Mutating a minibinder against an HD domain-containing protein

The target was an HD domain-containing protein from a Chloroflexota bacterium.

Target sequence: MFESIRAYLEDGSRVGEMSERQRVGDRLAGALALTEVERHALQAALLLYDLGRIGVLDAIWQKAGPLSPDERQAMEAHPVIGASLLRDHAAAAPLLPIVLYHHERFDGSGYPEGLSGPAIPLLARAVAVVDAYLAMLNDRPHRPRRSRSEALTELWRGAGSQWDPRMVEALAGSI

Starting binder sequence: SEVNRIGESLLVFLKAFRNDDSITEKQRKKLEKLIEKFEKAMSSEDFSMEDIFEAGSELLKILKSQ

Co-folded model of the target and the binder:
């Protein structure tokens, strides 16, 4: 649990995590043979999503000081705040499906619409796997970080349910 | 390099937002300065992921203004 927004923003491991996410995204784009347009959309979505998360924390800090349990939950549950900001801009159109749907689960049990399989936008499926992989490599309040091999084992365990098996395979082959 | 490819992706979107009809003239002027600074950073031997995060953060600040 974060006791202060400043502690979150000053955490150098978070900046390192953001950097690694972008690099893994770049390698995954190559493994999937994405077009230039798709690659740009993937990279921008990963970047702006992470920076949007920080913006949510900053807004909460400005209003309330230390995070309440509700505010911490809001930070973890509001991946679409960047999408709200971006919706008013035609330039953001390639990003919106990615940002909106990367919490859909391959088996259809996700949100916001319960899309399943290929109905989930391709790059949203890619972002979901990159995000899960990097989250497992970093400490969380109730879960220690995992090794790369442990993280890949968990991704394979969830292939076909939480994650698209194609994305897991492409990620595994790119790292 | 990976850093350069990632930087190019951000630059594409900075320019797309600069040209977007929905931004104000104030925002456009700030974006023009950001693009100039970022292009200069990209041509530097020291170009880094930190430059990319700083530029992305500035983009979000500009979009939130107004």
């Amino acid at each position: 649990m974060f006791e202060s927004i400043r502690a979150y923003l000053e955490d150098g491991s978070r900046v390192g995590e953001m950097s690694e996410r972008q690099r893994v995204g770049d390698r995954l784009a190559g493994a999937l043979a994405l077009t230039e347009v798709e690659r740009h959309a993937l990279q921008a979505a990963l970047l702006l999503y992470d920076l949007g998360r920080i913006g949510v924390l900053d807004a909460i800090w400005q209003k309330a000081g230390p995070l309440s349990p509700d505010e911490r939950q809001a930070m973890e549950a509001h991946p679409v705040i960047g999408a709200s900001l971006l919706r008013d801009h035609a330039a953001a159109a390639p990003l919106l499906p990615i940002v909106l749907y990367h919490h859909e689960r391959f088996d259809g049990s996700g949100y916001p619409e319960g899309l399943s399989g290929p109905a989930i936008p391709l790059l949203a499926r890619a972002v979901a796997v990159v995000d899960a992989y990097l989250a497992m490599l970093n400490d969380r309040p109730h879960r220690p970080r995992r090794s790369r091999s442990e993280a890949l084992t968990e991704l394979w365990r969830g292939a076909g349910s939480q994650w698209d098996p194609r994305m897991v395979e492409a990620l595994a082959g790119s790292i | 390099s990976e850093v350069n490819r990632i930087g190019e992706s951000l630059l594409v979107f900075l320019k797309a937002f600069r040209n977007d009809d929905s931004i104000t003239e104030k925002q456009r002027k700030k974006l023009e300065k950001l693009i100039e600074k970022f292009e200069k950073a990209m041509s530097s031997e020291d170009f880094s992921m930190e430059d990319i995060f700083e530029a992305g953060s500035e983009l979000l600040k500009i979009l939130k203004s107004q």

All structures and outcomes here were computed predictions, and none was tested by experiment.

1. The first candidate made F17W/L59V in the starting binder, which served as the initial reference. F17, in helix 1, rested against target H89, A91 and A92, while L59, in helix 3, only grazed target L48. Predicted affinity fell sharply, and the binder could not be placed reliably, so there were no new contacts to read. Tryptophan may have been too bulky beside the target alanines, though valine, a poorer helix former, could also have contributed.

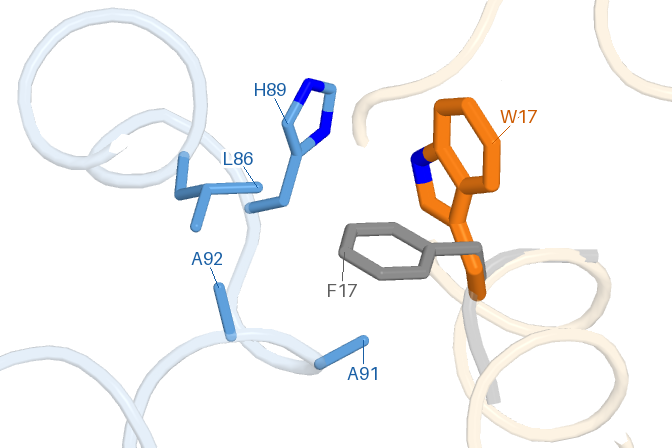
F17W overlaid on the reference pose near target H89, A91 and A92, with the old side chain gray, the new one orange and target residues blue. Only one of the repeated predictions is pictured each time, with dashes for its possible hydrogen bonds; only those that persist from model to model count as bonds in the text.

2. Next came V3T/F53L. Binder V3 brushed target R23, whereas F53 lay against target V15, M18, S19 and L47. The candidate ranked far worse and had no dependable binding mode. Leucine kept the hydrophobic character, but probably could not cover this patch as the larger ring had.

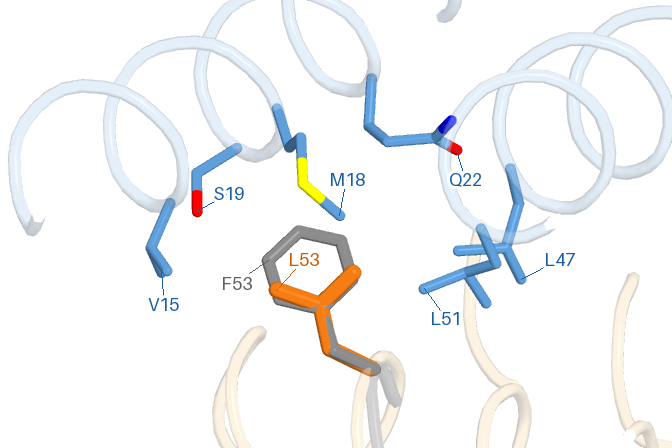
F53L overlaid on the reference pose among target V15, M18, S19 and L47.

3. I23V/L63M changed two binder residues near target H89: I23, in a loop, touched it lightly, and L63, in helix 3, packed against it. The pair was predicted to weaken binding greatly, leaving the interface unresolved. Both mutations were conservative, which suggested that side-chain shape mattered around this histidine.

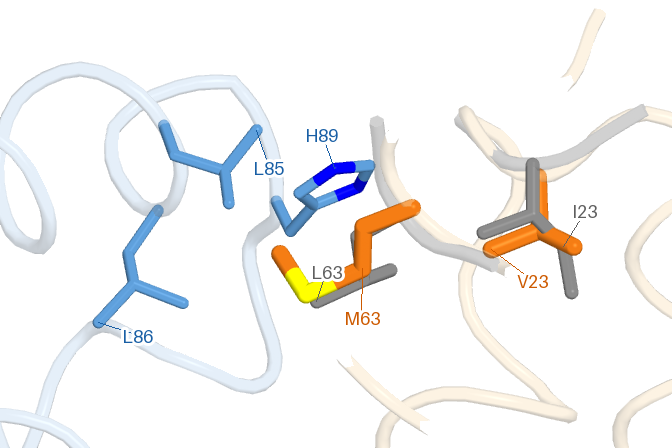
L63M and I23V overlaid on the reference pose beside target L85, L86 and H89.

4. In E36A/F53L, leucine again replaced the ring facing target V15, M18, S19 and L47, while binder E36, in helix 2, had no consistent target contact. This candidate was predicted to bind far more weakly, with no trustworthy placement. F53L had now fared badly alongside two different peripheral mutations, making it the likely cause, although it was never tried alone.

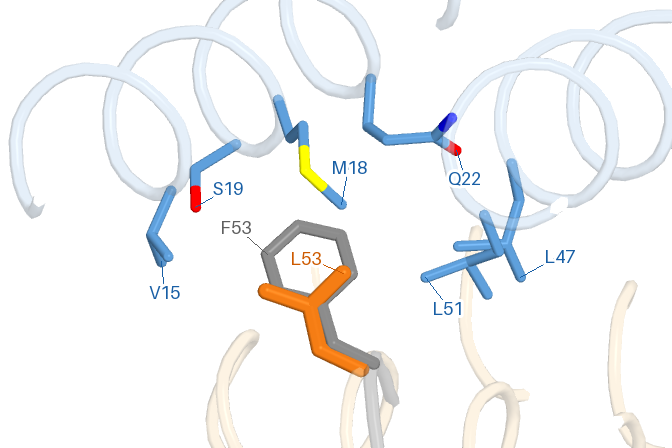
F53L superimposed on the reference pose, with target V15, M18, S19, Q22 and L47.

5. E2Q/R5K altered the charged start of helix 1. Binder E2 formed salt bridges with target R23 and R27, and R5 formed one with target D26, though each also sat near a like charge (target D26 and R39, respectively). Predicted affinity dropped steeply, and no reliable complex emerged. Glutamine removed a charge and lysine lacked arginine's broad guanidinium group, so poorer pairing plausibly outweighed any relief from repulsion.

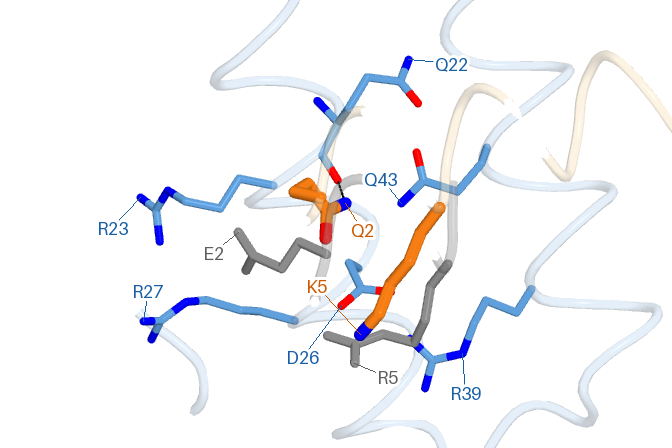
E2Q and R5K beside target R23, D26, R27 and R39.

6. N19D/S57A combined a mutation at binder N19, which had no lasting target contact, with one at S57, which grazed target L51. The candidate was predicted to bind more tightly and became the reference, carrying both mutations forward. A57 now packed against target I5, binder F13 gained contact with target P94, and D19 still had no steady partner. Alanine favors helices and suits nonpolar neighbors better than serine does, so S57A offered the more direct explanation, but its effect was not separated from that of N19D.

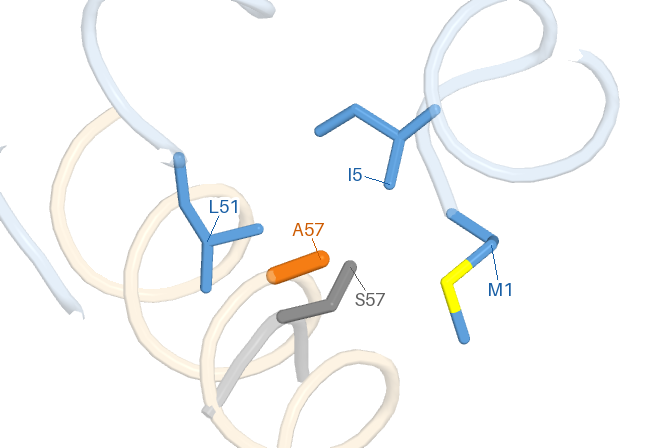
S57A with target M1, I5 and L51.

7. D20Y/L63K was made on the new reference. Binder D20 lay against target H89, A90 and A91 and hydrogen-bonded to the backbone of those alanines, while L63 touched target L85 and H89. The result ranked far worse, and its docking was uncertain. Tyrosine probably could not reproduce the backbone bonds of a compact carboxylate, and lysine brought a charge to a largely nonpolar contact. Either might have been enough.

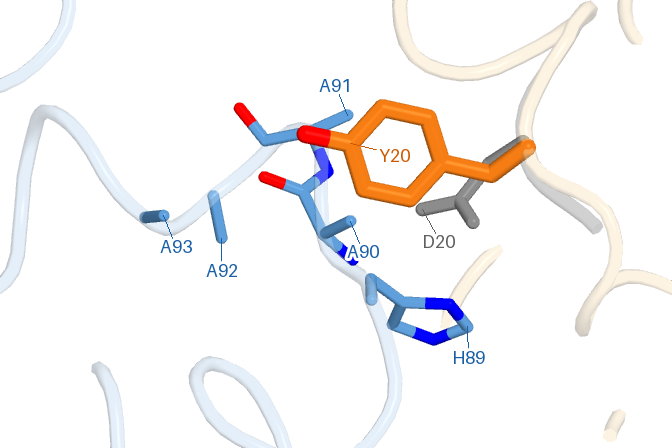
D20Y overlaid on the reference pose along target H89 through A93.

8. With S9V/L63Y, the residues replaced were S9, which hydrogen-bonded to target H40 and packed against H40 and Q43, and L63, next to target L85 and H89. Binding was predicted to weaken severely, with no settled arrangement of the chains. Valine had no hydroxyl to offer the histidine, and tyrosine may have crowded the space that leucine had filled.

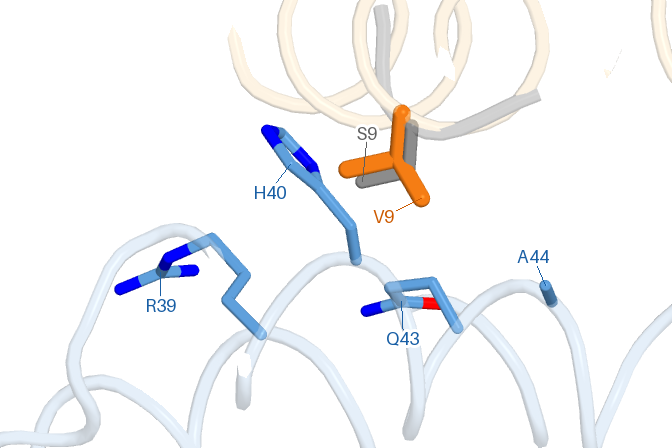
S9V overlaid on the reference pose near target R39, H40, Q43 and A44.

9. M49I/A57S changed binder M49, which leaned on target S19 and Q22, and restored serine where A57 met target I5. Predicted affinity fell a long way, and the new contacts could not be trusted. The reversion may have given up the contact with target I5, but the starting binder had docked with serine there. That cast suspicion on M49I too, since a branched isoleucine could not reach as far as a flexible methionine.

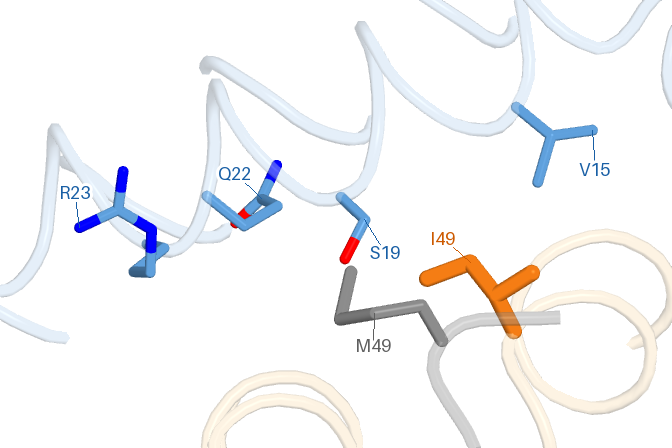
M49I beside target V15, S19, Q22 and R23.

10. I6L/G56N involved binder I6, which rested on target Q22, and G56, which lay just within reach of target L48 and L51. This candidate ranked far below the reference and gave no convincing complex. Asparagine probably added polar bulk where helix 3 passed close to those leucines, although the altered branching at position 6 could not be excluded.

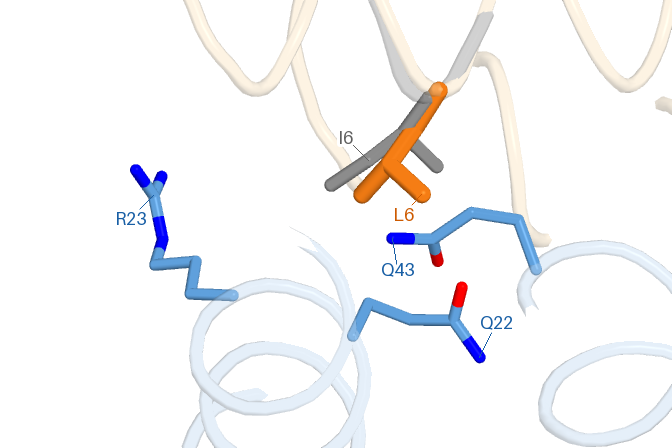
I6L overlaid on the reference pose with target Q22, R23 and Q43.

11. D20A/A57L replaced the aspartate bonded to the backbone of target A90 and A91, along with the alanine touching target I5. Much weaker binding was predicted, and the binder's position was left in doubt. An alanine side chain could not make those hydrogen bonds, and leucine may have been too large at position 57. Both replacements of D20 had accompanied large losses, consistent with a need for its carboxylate, though neither came alone.

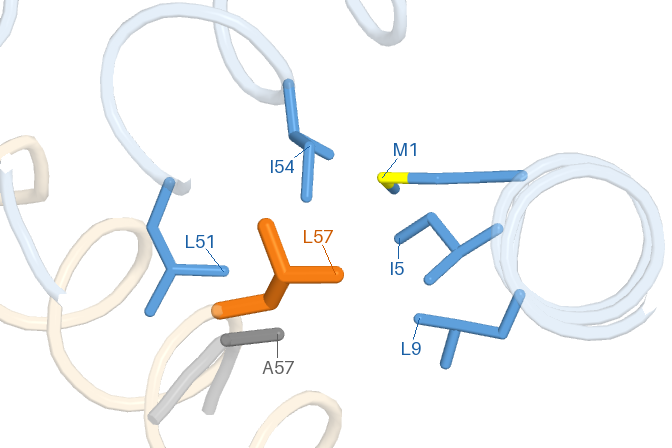
A57L among target M1, I5, L9, L51 and I54.

12. F17M/E50L exchanged the ring against target H89, A91 and A92 and a glutamate that packed against target V15. Predicted affinity was essentially unchanged, so the reference was kept. M17 still touched target H89 and A91, L50 met target R6, L9 and E10, and binder E54 gained a salt bridge with target R6. Binder F13 traded target H40, A41 and P94 for L48 and A92. Gains and losses may have cancelled, and in this combination position 17 apparently did not need an aromatic ring.

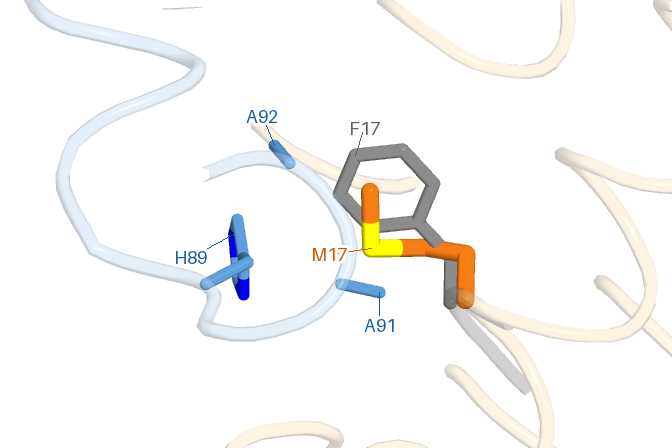
F17M against target H89, A91 and A92.

13. L10P/L60Q substituted two binder leucines, L10 against target L47 and L60 against target L48 and L51. The candidate was predicted to bind much more weakly, without a well-defined interface. Proline probably disrupted helix 1, since it cannot donate a backbone hydrogen bond, and glutamine was a poor chemical match for the target's leucines.

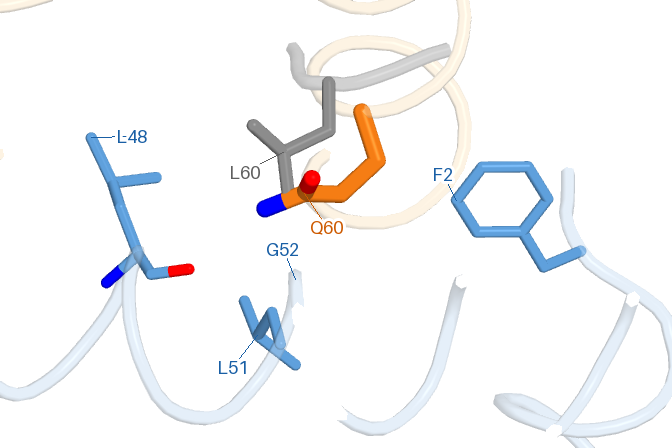
L60Q overlaid on the reference pose near target F2, L48, L51 and G52.

14. S9K/L63T revisited the serine hydrogen-bonded to target H40 and the leucine beside target L85 and H89. Predicted affinity fell heavily, and no placement was credible. A long, positive lysine may have fitted badly near target R39 and H40, while threonine offered less nonpolar surface than leucine. Methionine, lysine, tyrosine and threonine at binder position 63 had all accompanied large losses, each with a second mutation present.

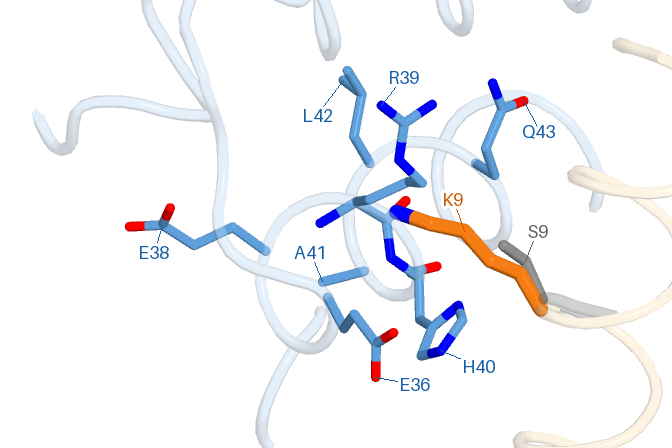
S9K overlaid on the reference pose beside target R39, H40 and Q43.

15. In L60F/K64Q, binder L60 had packed against target L48 and L51, while K64 had no steady contact in this reference, despite touching target L85 at the start. The pair ranked far worse and yielded no reliable binding geometry. L60F was the likelier cause: a rigid ring may not have fitted where leucine did, in which case hydrophobicity alone was not enough there.

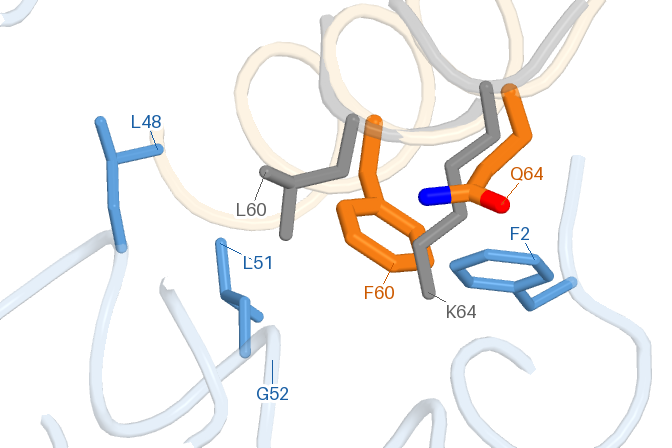
L60F and K64Q overlaid on the reference pose with target F2, L48, L51 and G52.

16. F13M/F53M replaced two binder rings. F13 touched target H40, A41, A44, P94 and L95, and F53 touched target L9, V15, M18, S19 and L47. The mutations were predicted to weaken binding by a wide margin. The binder shifted, leaving M13 against target A44 and L48, and M53 against target M18 and L47. Binder S22, I52 and L63 also lost their packing with target H89, L47 and L85, respectively. The rings' broad faces seemed to have held the wider interface in register, though their separate contributions were unknown.

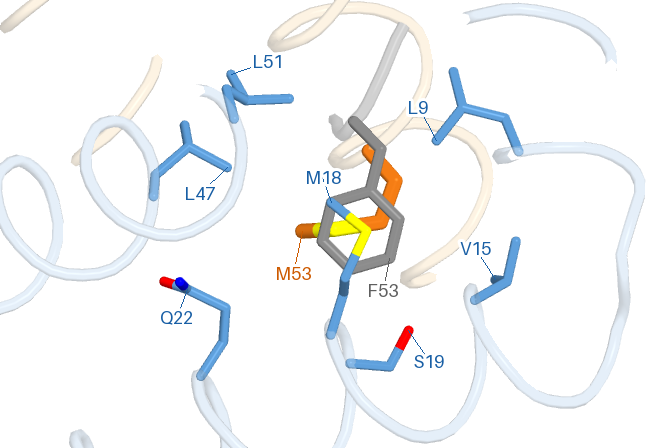
F53M among target L9, V15, M18, S19 and L47.

17. F13Y/K64A added a hydroxyl to the ring lying against target H40, A41, A44, P94 and L95, and shortened a lysine that had no regular partner. Predicted affinity rose, and this candidate became the reference. Y13 kept those contacts except target P94, A64 lightly touched target F2 and L85, and binder L63 lost its packing with target L85. The contacts did not explain the gain. Retaining the ring probably preserved the fit, and alanine may have steadied helix 3, but neither mutation could be credited alone.

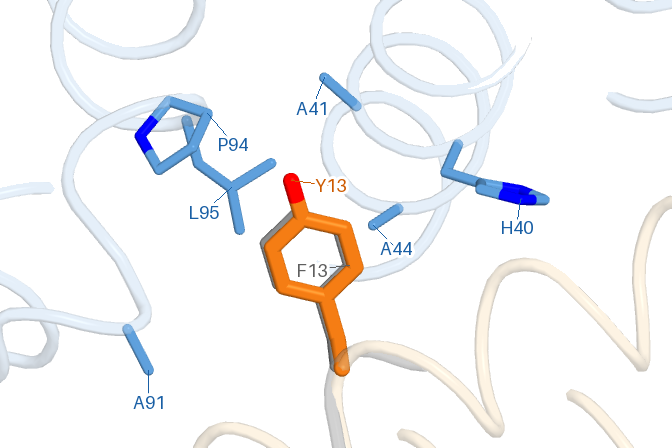
F13Y with target H40, A41, A44, P94 and L95.

The best design overall carried F13Y/N19D/S57A/K64A. It ranked far better than the starting binder, and its interface was predicted with confidence.

Final binder sequence: SEVNRIGESLLVYLKAFRDDDSITEKQRKKLEKLIEKFEKAMSSEDFSMEDIFEAGAELLKILASQ

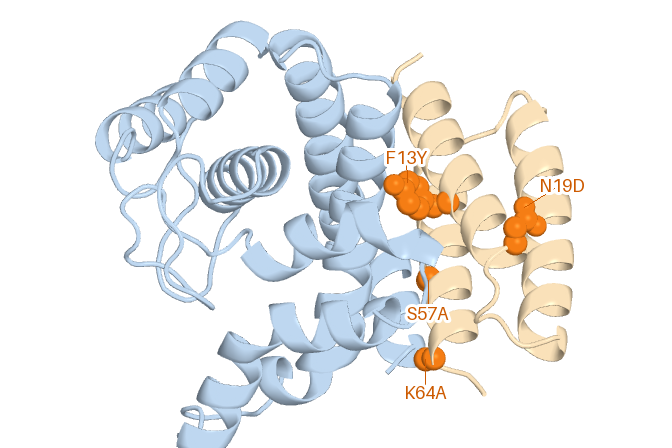
The whole final complex, with the target pale blue, the binder pale orange and side chains that differ from the start as orange spheres.

The predictions favored a closely fitted nonpolar face on binder helices 1 and 3, although every mutation came paired, so preferences at single positions remained inferences. Aromatic rings appeared to anchor it: tyrosine or phenylalanine at 13 against target H40, A41, A44 and L95, and phenylalanine at 53 against the patch around target M18 and L47. Around them, the favored binder residues were leucines at 10, 60 and 63, methionine at 49, and small residues at 56 and 57, namely glycine and alanine. Position 17 suited phenylalanine, with methionine tolerated alongside E50L.

Among polar contacts, the predictions favored keeping binder E2 and R5 paired with target R23, R27 and D26, binder S9 bonded to target H40, and binder D20 bonded to the backbone of target A90 and A91. They argued against removing those polar groups, giving up the rings at 13 and 53, adding bulk at 9, 17, 56, 57 or 60, making the leucine positions polar, or putting proline into helix 1.